# Mutating a minibinder against a GNAT family acetyltransferase

The target is an acetyltransferase of the GNAT family from Bacteroidota. The site combines helices, strands and loops, with nonpolar patches among charged side chains. All structures and binding effects here are predictions from computer-built interfaces, not measurements.

Target sequence: MKLELIHDNYPWNLLLLADPDRAAISRYLGNSDCYVARDGEVLAGVAVLHSLSGTTAELMNIAVDPGLQQKGYGSRILSLLINRLKDQGFQLLEVGTGTFGYQLKFYQKLGFRVTAIRKDFFLEHYPEPVMEEGLQHKDMLLLSLDLTGSGQ

Starting 66-residue minibinder: MILFSYYDEDTGDYALLAKISDDELLIVLSYKDEDGNRIYAAYLIKFDGDKPTIDVLFSSSSGKRV

Predicted complex (target, then binder):
Amino acid sequence: MKLELIHDNYPWNLLLLADPDRAAISRYLGNSDCYVARDGEVLAGVAVLHSLSGTTAELMNIAVDPGLQQKGYGSRILSLLINRLKDQGFQLLEVGTGTFGYQLKFYQKLGFRVTAIRKDFFLEHYPEPVMEEGLQHKDMLLLSLDLTGSGQ
Amino acid sequence: MILFSYYDEDTGDYALLAKISDDELLIVLSYKDEDGNRIYAAYLIKFDGDKPTIDVLFSSSSGKRV
Repeated sequence: MKLELIHDNYPWNLLLLADPDRAAISRYLGNSDCYVARDGEVLAGVAVLHSLSGTTAELMNIAVDPGLQQKGYGSRILSLLINRLKDQGFQLLEVGTGTFGYQLKFYQKLGFRVTAIRKDFFLEHYPEPVMEEGLQHKDMLLLSLDLTGSGQ
Repeated sequence: MILFSYYDEDTGDYALLAKISDDELLIVLSYKDEDGNRIYAAYLIKFDGDKPTIDVLFSSSSGKRV
């Protein structure tokens, strides 16, 4: 599986799986690096990285094709991104997620740890309630991954 | 303020306890139930003076995976 940086023909159907706010996606695509993950000719997923500084990156979006989920593609995509960021000299990768759902387990399995909470983030930053399984997301957990390899 | 955070690398279980305001505590959990289903749960405990109340947020399904 390989990551390809793209500049057009964005896979909106995948991007919207991870983030329901099309306007927000349009804004951060304009200043972010969008990668597609291909396994041969199959488009397996998408990821969007934003550089907060010369040493800190933020994962803005990550999604796997619905027909390919639960087969390890998400972990492979994120592992490839982590390696790319290390090679580029980044020291920290951040990602925000809700307080419930599978995403917290997914990130922590890859070594991310919760480092901050943004109270009422989803209430304040989304024009419509963000619902998952009939429950409204309110607070955001900020997770961080140390890219320096000091733990190796 | 994070008061406690734990991730079990063997089971994938986790727990978070955090003070998110002067009168609010957040609890975030994941574990497997007796049938092997992965449970995700979150609770907000609010204090009105010394009296706690609980806003319960939780999901019992696996949700979307990447």

The binder lays its strands across the site, and its C-terminal tail reaches toward target Tyr102 and Phe106. Every mutation is in the binder, and each mutant is compared with its parent, the best design so far.

## Aspartate in place of Glu9, isoleucine in place of Val66

Glu9, in a loop, forms a salt bridge with target Arg113. The terminal Val66 rests against target Gly74, Tyr102 and Phe106.

Our calculations indicate that this pair disfavors complex formation, so the parent stays. No reliable pose emerges. The shorter aspartate may fall short of the arginine, or isoleucine may crowd the tail.

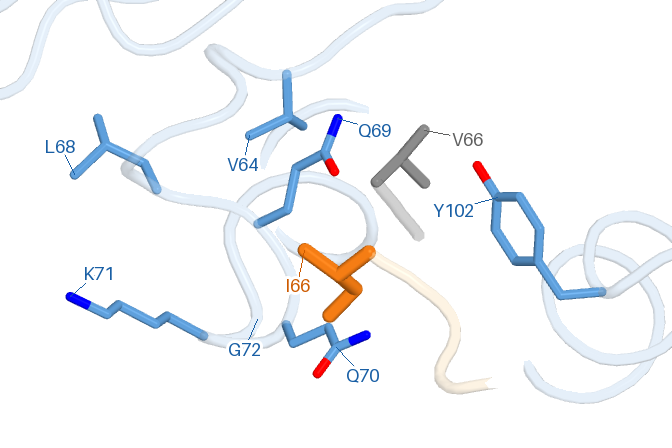
Isoleucine in place of Val66, overlaid on the parent's pose near target Val64, Gln70 and Tyr102, with the old side chain gray, the new orange and target residues blue. The close-ups each come from a single predicted structure, whose polar contacts are dashed; only those that persist from model to model count as bonds in the text.

## Phenylalanine in place of Leu16, valine in place of Glu24

Leu16, on strand 2, touches target Val114 and Leu141, while Glu24, on strand 3, pairs with target Lys119.

The prediction is a large impairment, and the mutant, which cannot be placed confidently, is dropped. Valine cannot form the salt bridge, and phenylalanine may be too bulky for the nonpolar patch.

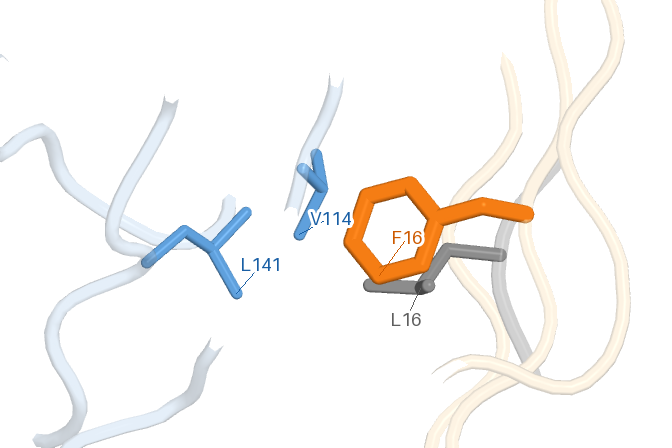
Phenylalanine in place of Leu16, with target Val114 and Leu141.

## Asparagine in place of Ser5, threonine in place of Val28

Ser5, on strand 1, has no lasting target contact. Val28, on strand 3, lies against target Thr99.

This mutant is predicted to bind more strongly and becomes the parent. Asn5 hydrogen-bonds to the backbone of target Val114, and Thr28 to that of target Thr99. The tail also gains hydrogen bonds to target Val64 and Gln69. Threonine keeps valine's branched shape while adding a hydroxyl, and asparagine reaches farther than serine, so either may help by satisfying exposed backbone groups.

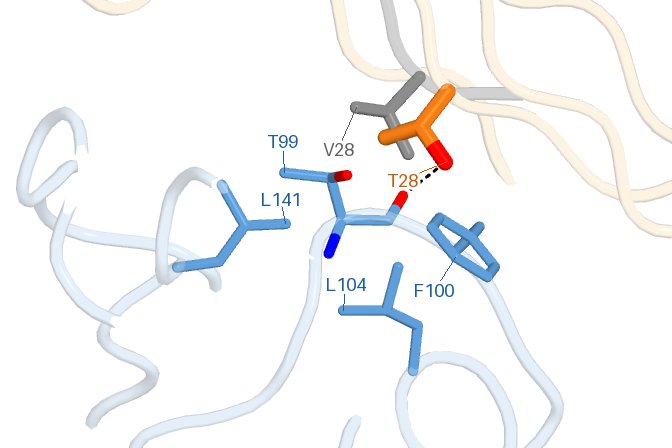
Threonine in place of Val28, with target Thr99, Phe100, Leu104 and Leu141.

## Serine in place of Glu24, leucine in place of Arg38

Glu24 now pairs with target Lys119 and Lys138. Arg38, on strand 4, touches target Lys105 despite their like charges.

The calculations strongly disfavor this complex and give no dependable pose, so the parent is kept. Losing the salt bridges may cost more than relieving the repulsion gains.

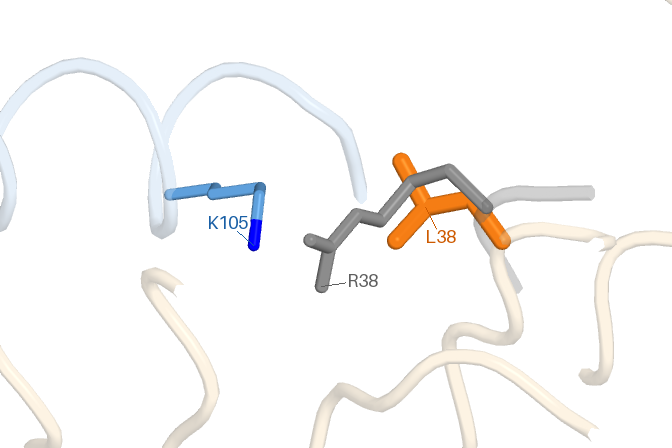
Leucine in place of Arg38, with target Lys105.

## Tryptophan in place of Tyr7, phenylalanine in place of Thr28

Tyr7, on strand 1, lies against target Gln108, Lys109 and Arg113. Thr28 hydrogen-bonds to the backbone of target Thr99.

A severe impairment is predicted, with no convincing pose, and neither mutation is kept. Phenylalanine lacks the bonding hydroxyl, and either large ring could push the sheet off the target.

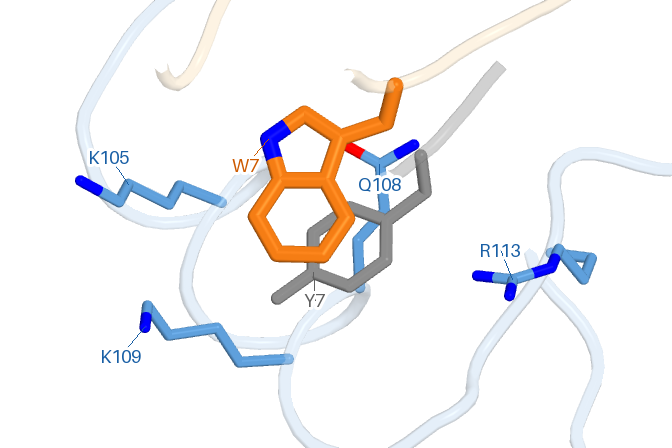
Tryptophan in place of Tyr7, with target Gln108, Lys109 and Arg113.

## Leucine in place of Tyr7, isoleucine in place of Val66

Tyr7 still meets target Gln108, Lys109 and Arg113. Val66 touches target Ile62, Tyr102 and Phe106, and bonds backbone to backbone with target Gly74.

This mutant is expected to bind more weakly, so the parent stands. Leu7 loses target Lys109, the backbone bond of Ile66 moves to target Gln70, and binder Lys64 releases target Gln69. Leucine may cover less surface than a ring, and isoleucine may displace the tail.

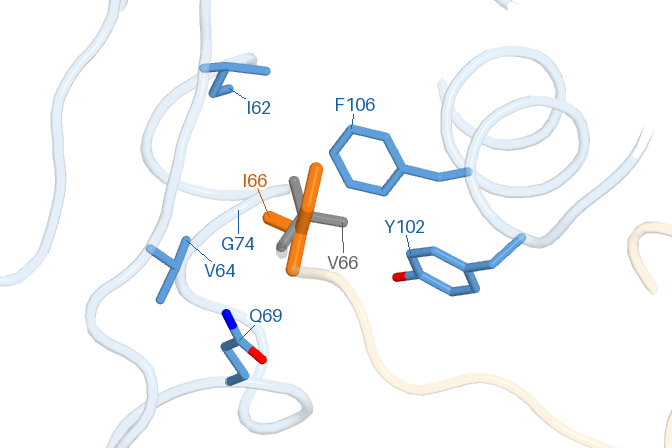
Isoleucine in place of Val66, with target Val64, Gly74, Tyr102 and Phe106.

## Lysine in place of Gly12, tryptophan in place of Tyr14

On strand 2, Gly12 grazes target Lys105, and Tyr14 rests on target Leu104, Lys105 and Gln108.

Our calculations indicate that these mutations strongly disfavor binding, and they are discarded. The pose is uncertain, but lysine would bring positive charge to an already positive helix, and tryptophan may not fit.

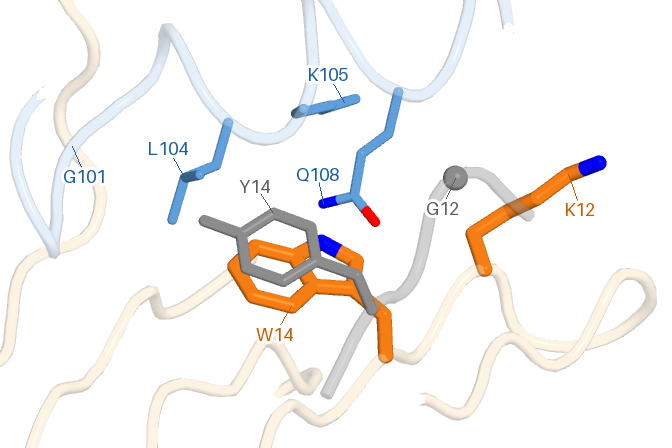
Tryptophan in place of Tyr14 and lysine in place of Gly12, with target Leu104, Lys105 and Gln108.

## Phenylalanine in place of Tyr7, aspartate in place of Gly12, tyrosine in place of Leu25

Tyr7 contacts target Gln108, Lys109 and Arg113, and Gly12 skims target Lys105. Leu25, on strand 3, has no consistent target partner.

The prediction is a probable improvement, and all three mutations are carried forward. Phe7 keeps tyrosine's contacts, suggesting that the hydroxyl is dispensable. Asp12 touches target Lys105 and forms a salt bridge with target Lys109. Tyr25 adds no steady contact, and binder Lys64 loses its bond to target Gln69. Charge pairing is a plausible cause, though no mutation is tested alone.

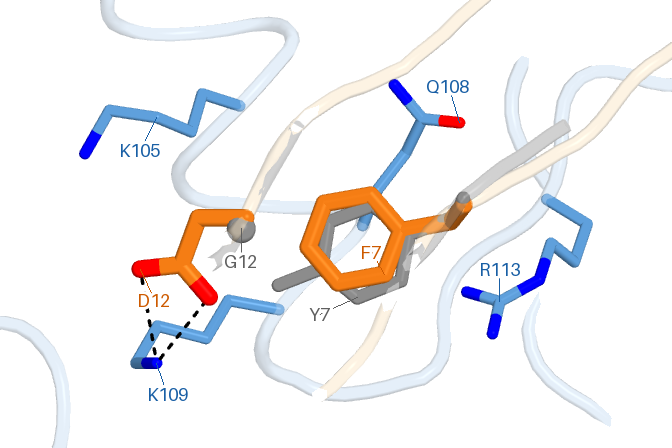
Phenylalanine in place of Tyr7 and aspartate in place of Gly12, with target Lys105, Gln108, Lys109 and Arg113.

## Aspartate in place of Tyr14, lysine in place of Glu24, glutamate in place of Arg65

Tyr14 covers target Leu104 and Lys105, and Glu24 pairs with target Lys119. In the tail, Arg65 hydrogen-bonds to target Gln70 and touches target Tyr102.

This mutant is computed to bind far more weakly, lacks a trustworthy pose and is set aside. Removing a ring and turning a salt bridge into repulsion could both contribute, as could reversing the charge at position 65.

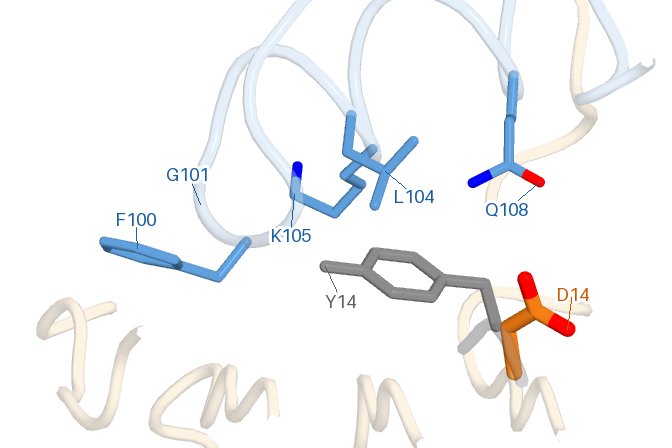
Aspartate in place of Tyr14, overlaid on the parent's pose near target Gly101, Leu104 and Lys105.

## Phenylalanine in place of Leu26, valine in place of Leu44

Leu26, on strand 3, contacts target Thr99 and Ile117. Leu44, on strand 4, just reaches target Lys138.

By our calculations, the pair strongly disfavors the complex, and the parent remains. Phe26 trades target Ile117 for Leu141, Val44 makes no stable contact, and Asn5 loses its bond to target Val114. The ring may wedge the sheet out of position.

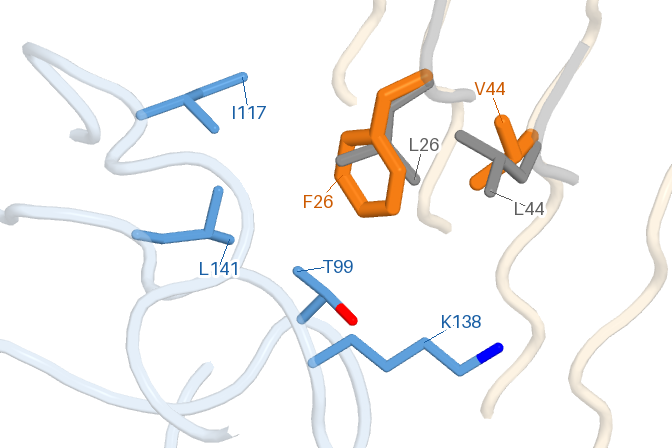
Phenylalanine in place of Leu26 and valine in place of Leu44, with target Thr99, Ile117, Lys138 and Leu141.

## Isoleucine in place of Leu17, asparagine in place of Ala42

Binder Leu17, on strand 2, has no steady target contact. Ala42, on strand 4, brushes target Thr99 and Phe100.

The modelled result is a probable improvement, making this the parent. Asn42 hydrogen-bonds to target Thr99 and leans on target Phe100, while Arg65 gains contact with the target's own Leu17. The amide may fill a polar gap, though binder Ile17, still without a target partner, could act through the fold.

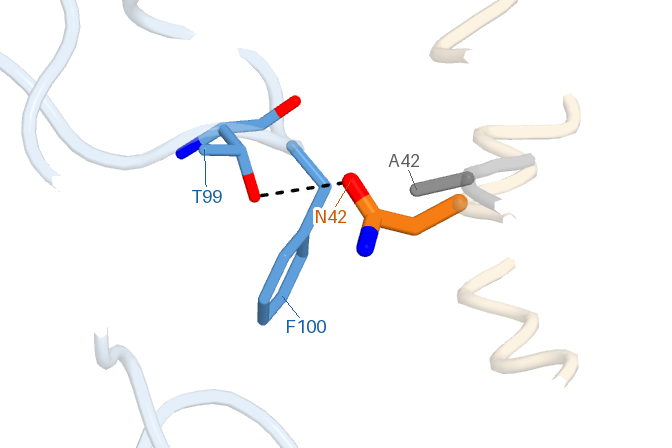
Asparagine in place of Ala42, with target Thr99 and Phe100.

## Leucine in place of Ile27, alanine in place of Asn42

Ile27, on strand 3, has no regular target contact, whereas Asn42 engages target Thr99 and Phe100.

This mutant is predicted to bind more weakly and is dropped. Ala42 still touches target Phe100 but loses the hydrogen bond, and Arg65 shifts from target Leu17, Val64 and Gln103 to target Gln70 and Tyr102. The lost bond or an indirect effect of Leu27 could be responsible.

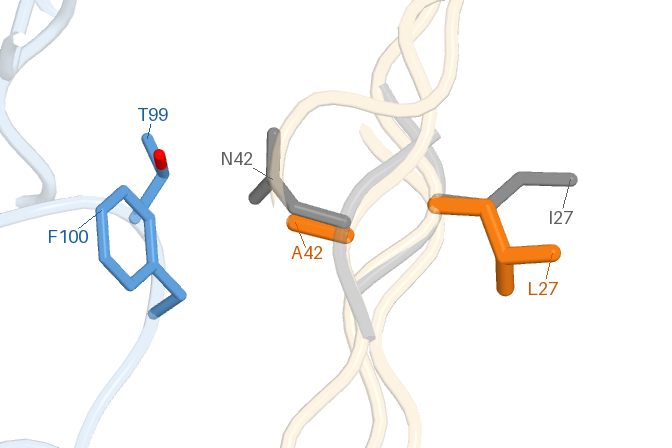
Alanine in place of Asn42 and leucine in place of Ile27, with target Thr99 and Phe100.

## Glutamate in place of Asp12, serine in place of Asn42, arginine in place of Ser62

Asp12 pairs with target Lys109, and Asn42 bonds to target Thr99. Ser62, in the binder's tail, lightly touches target Tyr102 and Glu133.

The calculations weigh heavily against this combination, so the parent stays. Glu12 forms salt bridges with target Lys105 and Lys109, but Ser42 loses the hydrogen bond, Arg62 only grazes target Glu133, and Arg65 releases target Leu17, Val64 and Gln103. These losses may outweigh the added charge pairing.

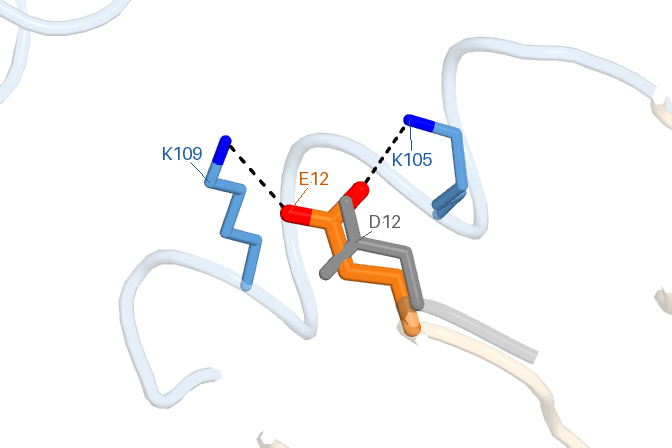
Glutamate in place of Asp12, with target Lys105 and Lys109.

## Tyrosine in place of Phe4

Phe4, on strand 1, makes no persistent contact with the target.

The prediction is a large impairment, and phenylalanine is retained. Tyr4 has no steady contact either, yet the binder adopts a different pose. The contacts do not explain why.

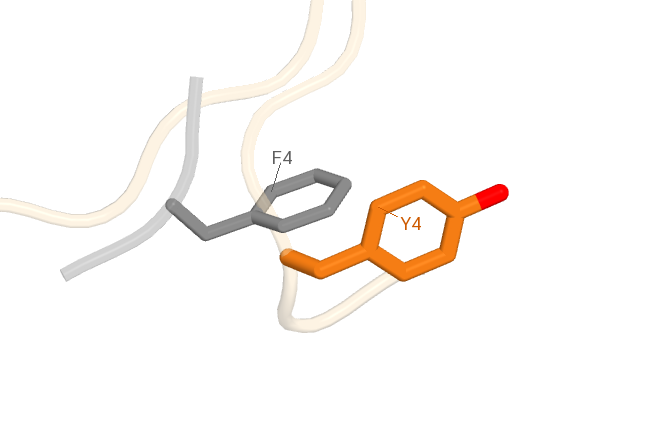
Tyrosine in place of Phe4, with the parent overlaid on the new pose and no target residue near enough to draw.

## Lysine in place of Asn37, alanine in place of Asn42

On strand 4, Asn37 has no stable target partner, while Asn42 bonds to target Thr99 and touches target Phe100.

This mutant is expected to bind about as strongly as the parent, which is kept. Ala42 loses the hydrogen bond, and contacts shift elsewhere, with Tyr40 meeting target Lys105 and Leu57 meeting target Phe100. The bond therefore seems dispensable, or its loss can be offset.

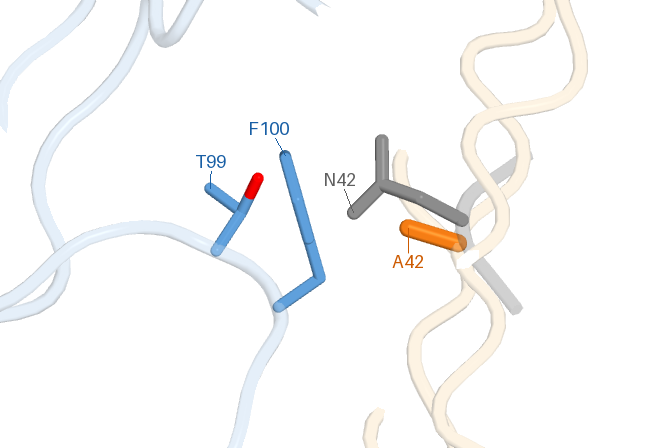
Alanine in place of Asn42, with target Thr99 and Phe100.

## Threonine in place of Gly63

Gly63, in the binder's tail, makes only glancing contact with target Tyr102.

Our calculations indicate that this mutation favors complex formation, and it is kept. The Thr63 backbone hydrogen-bonds to target Gln103 and Glu132, and neighboring Ser62 gains a bond to target Glu132. Since Thr63 bonds through its backbone, it may help by steadying a loop that glycine leaves flexible.

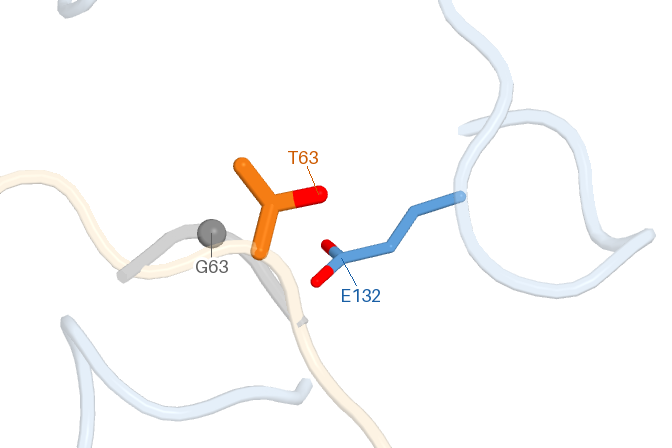
Threonine in place of Gly63, with target Glu132.

## What this target wants from a binder

The best design carries Asn5, Phe7, Asp12, Ile17, Tyr25, Thr28, Asn42 and Thr63. It is predicted to bind far better than the starting design, with a confidently modelled interface.

Final sequence: MILFNYFDEDTDDYALIAKISDDEYLITLSYKDEDGNRIYANYLIKFDGDKPTIDVLFSSSSTKRV

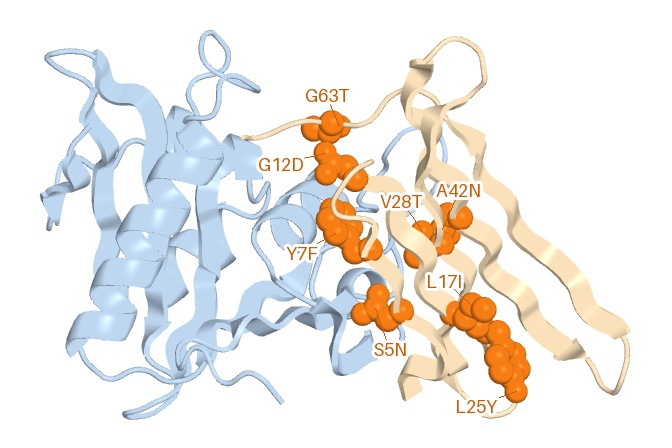
The final complex, with the target pale blue, the binder pale orange and side chains that differ from the start as orange spheres.

The predictions favor a sheet with moderately sized side chains at its center: Leu16 against target Val114 and Leu141, and Leu26 against target Thr99. They also favor designs in which Asn5 and Thr28 hydrogen-bond to the target's backbone. Support for Asn42 is less firm.

Along the target's positive helix, the favored designs place single aromatic rings at binder positions 7 and 14. Acidic residues at binder positions 9, 12 and 24 meet target Arg113, Lys109 and Lys119, respectively. In the tail, threonine at position 63 is the only gain traced to a single mutation, while Arg65 bonds to the target's backbone and Val66 nestles against target Tyr102 and Phe106.

The predictions argue against tyrosine at binder position 4. They also disfavor mutants that remove Glu24, put phenylalanine at 16, 26 or 28, tryptophan at 7 or 14, or isoleucine at 66, although each of these is tested only alongside other mutations.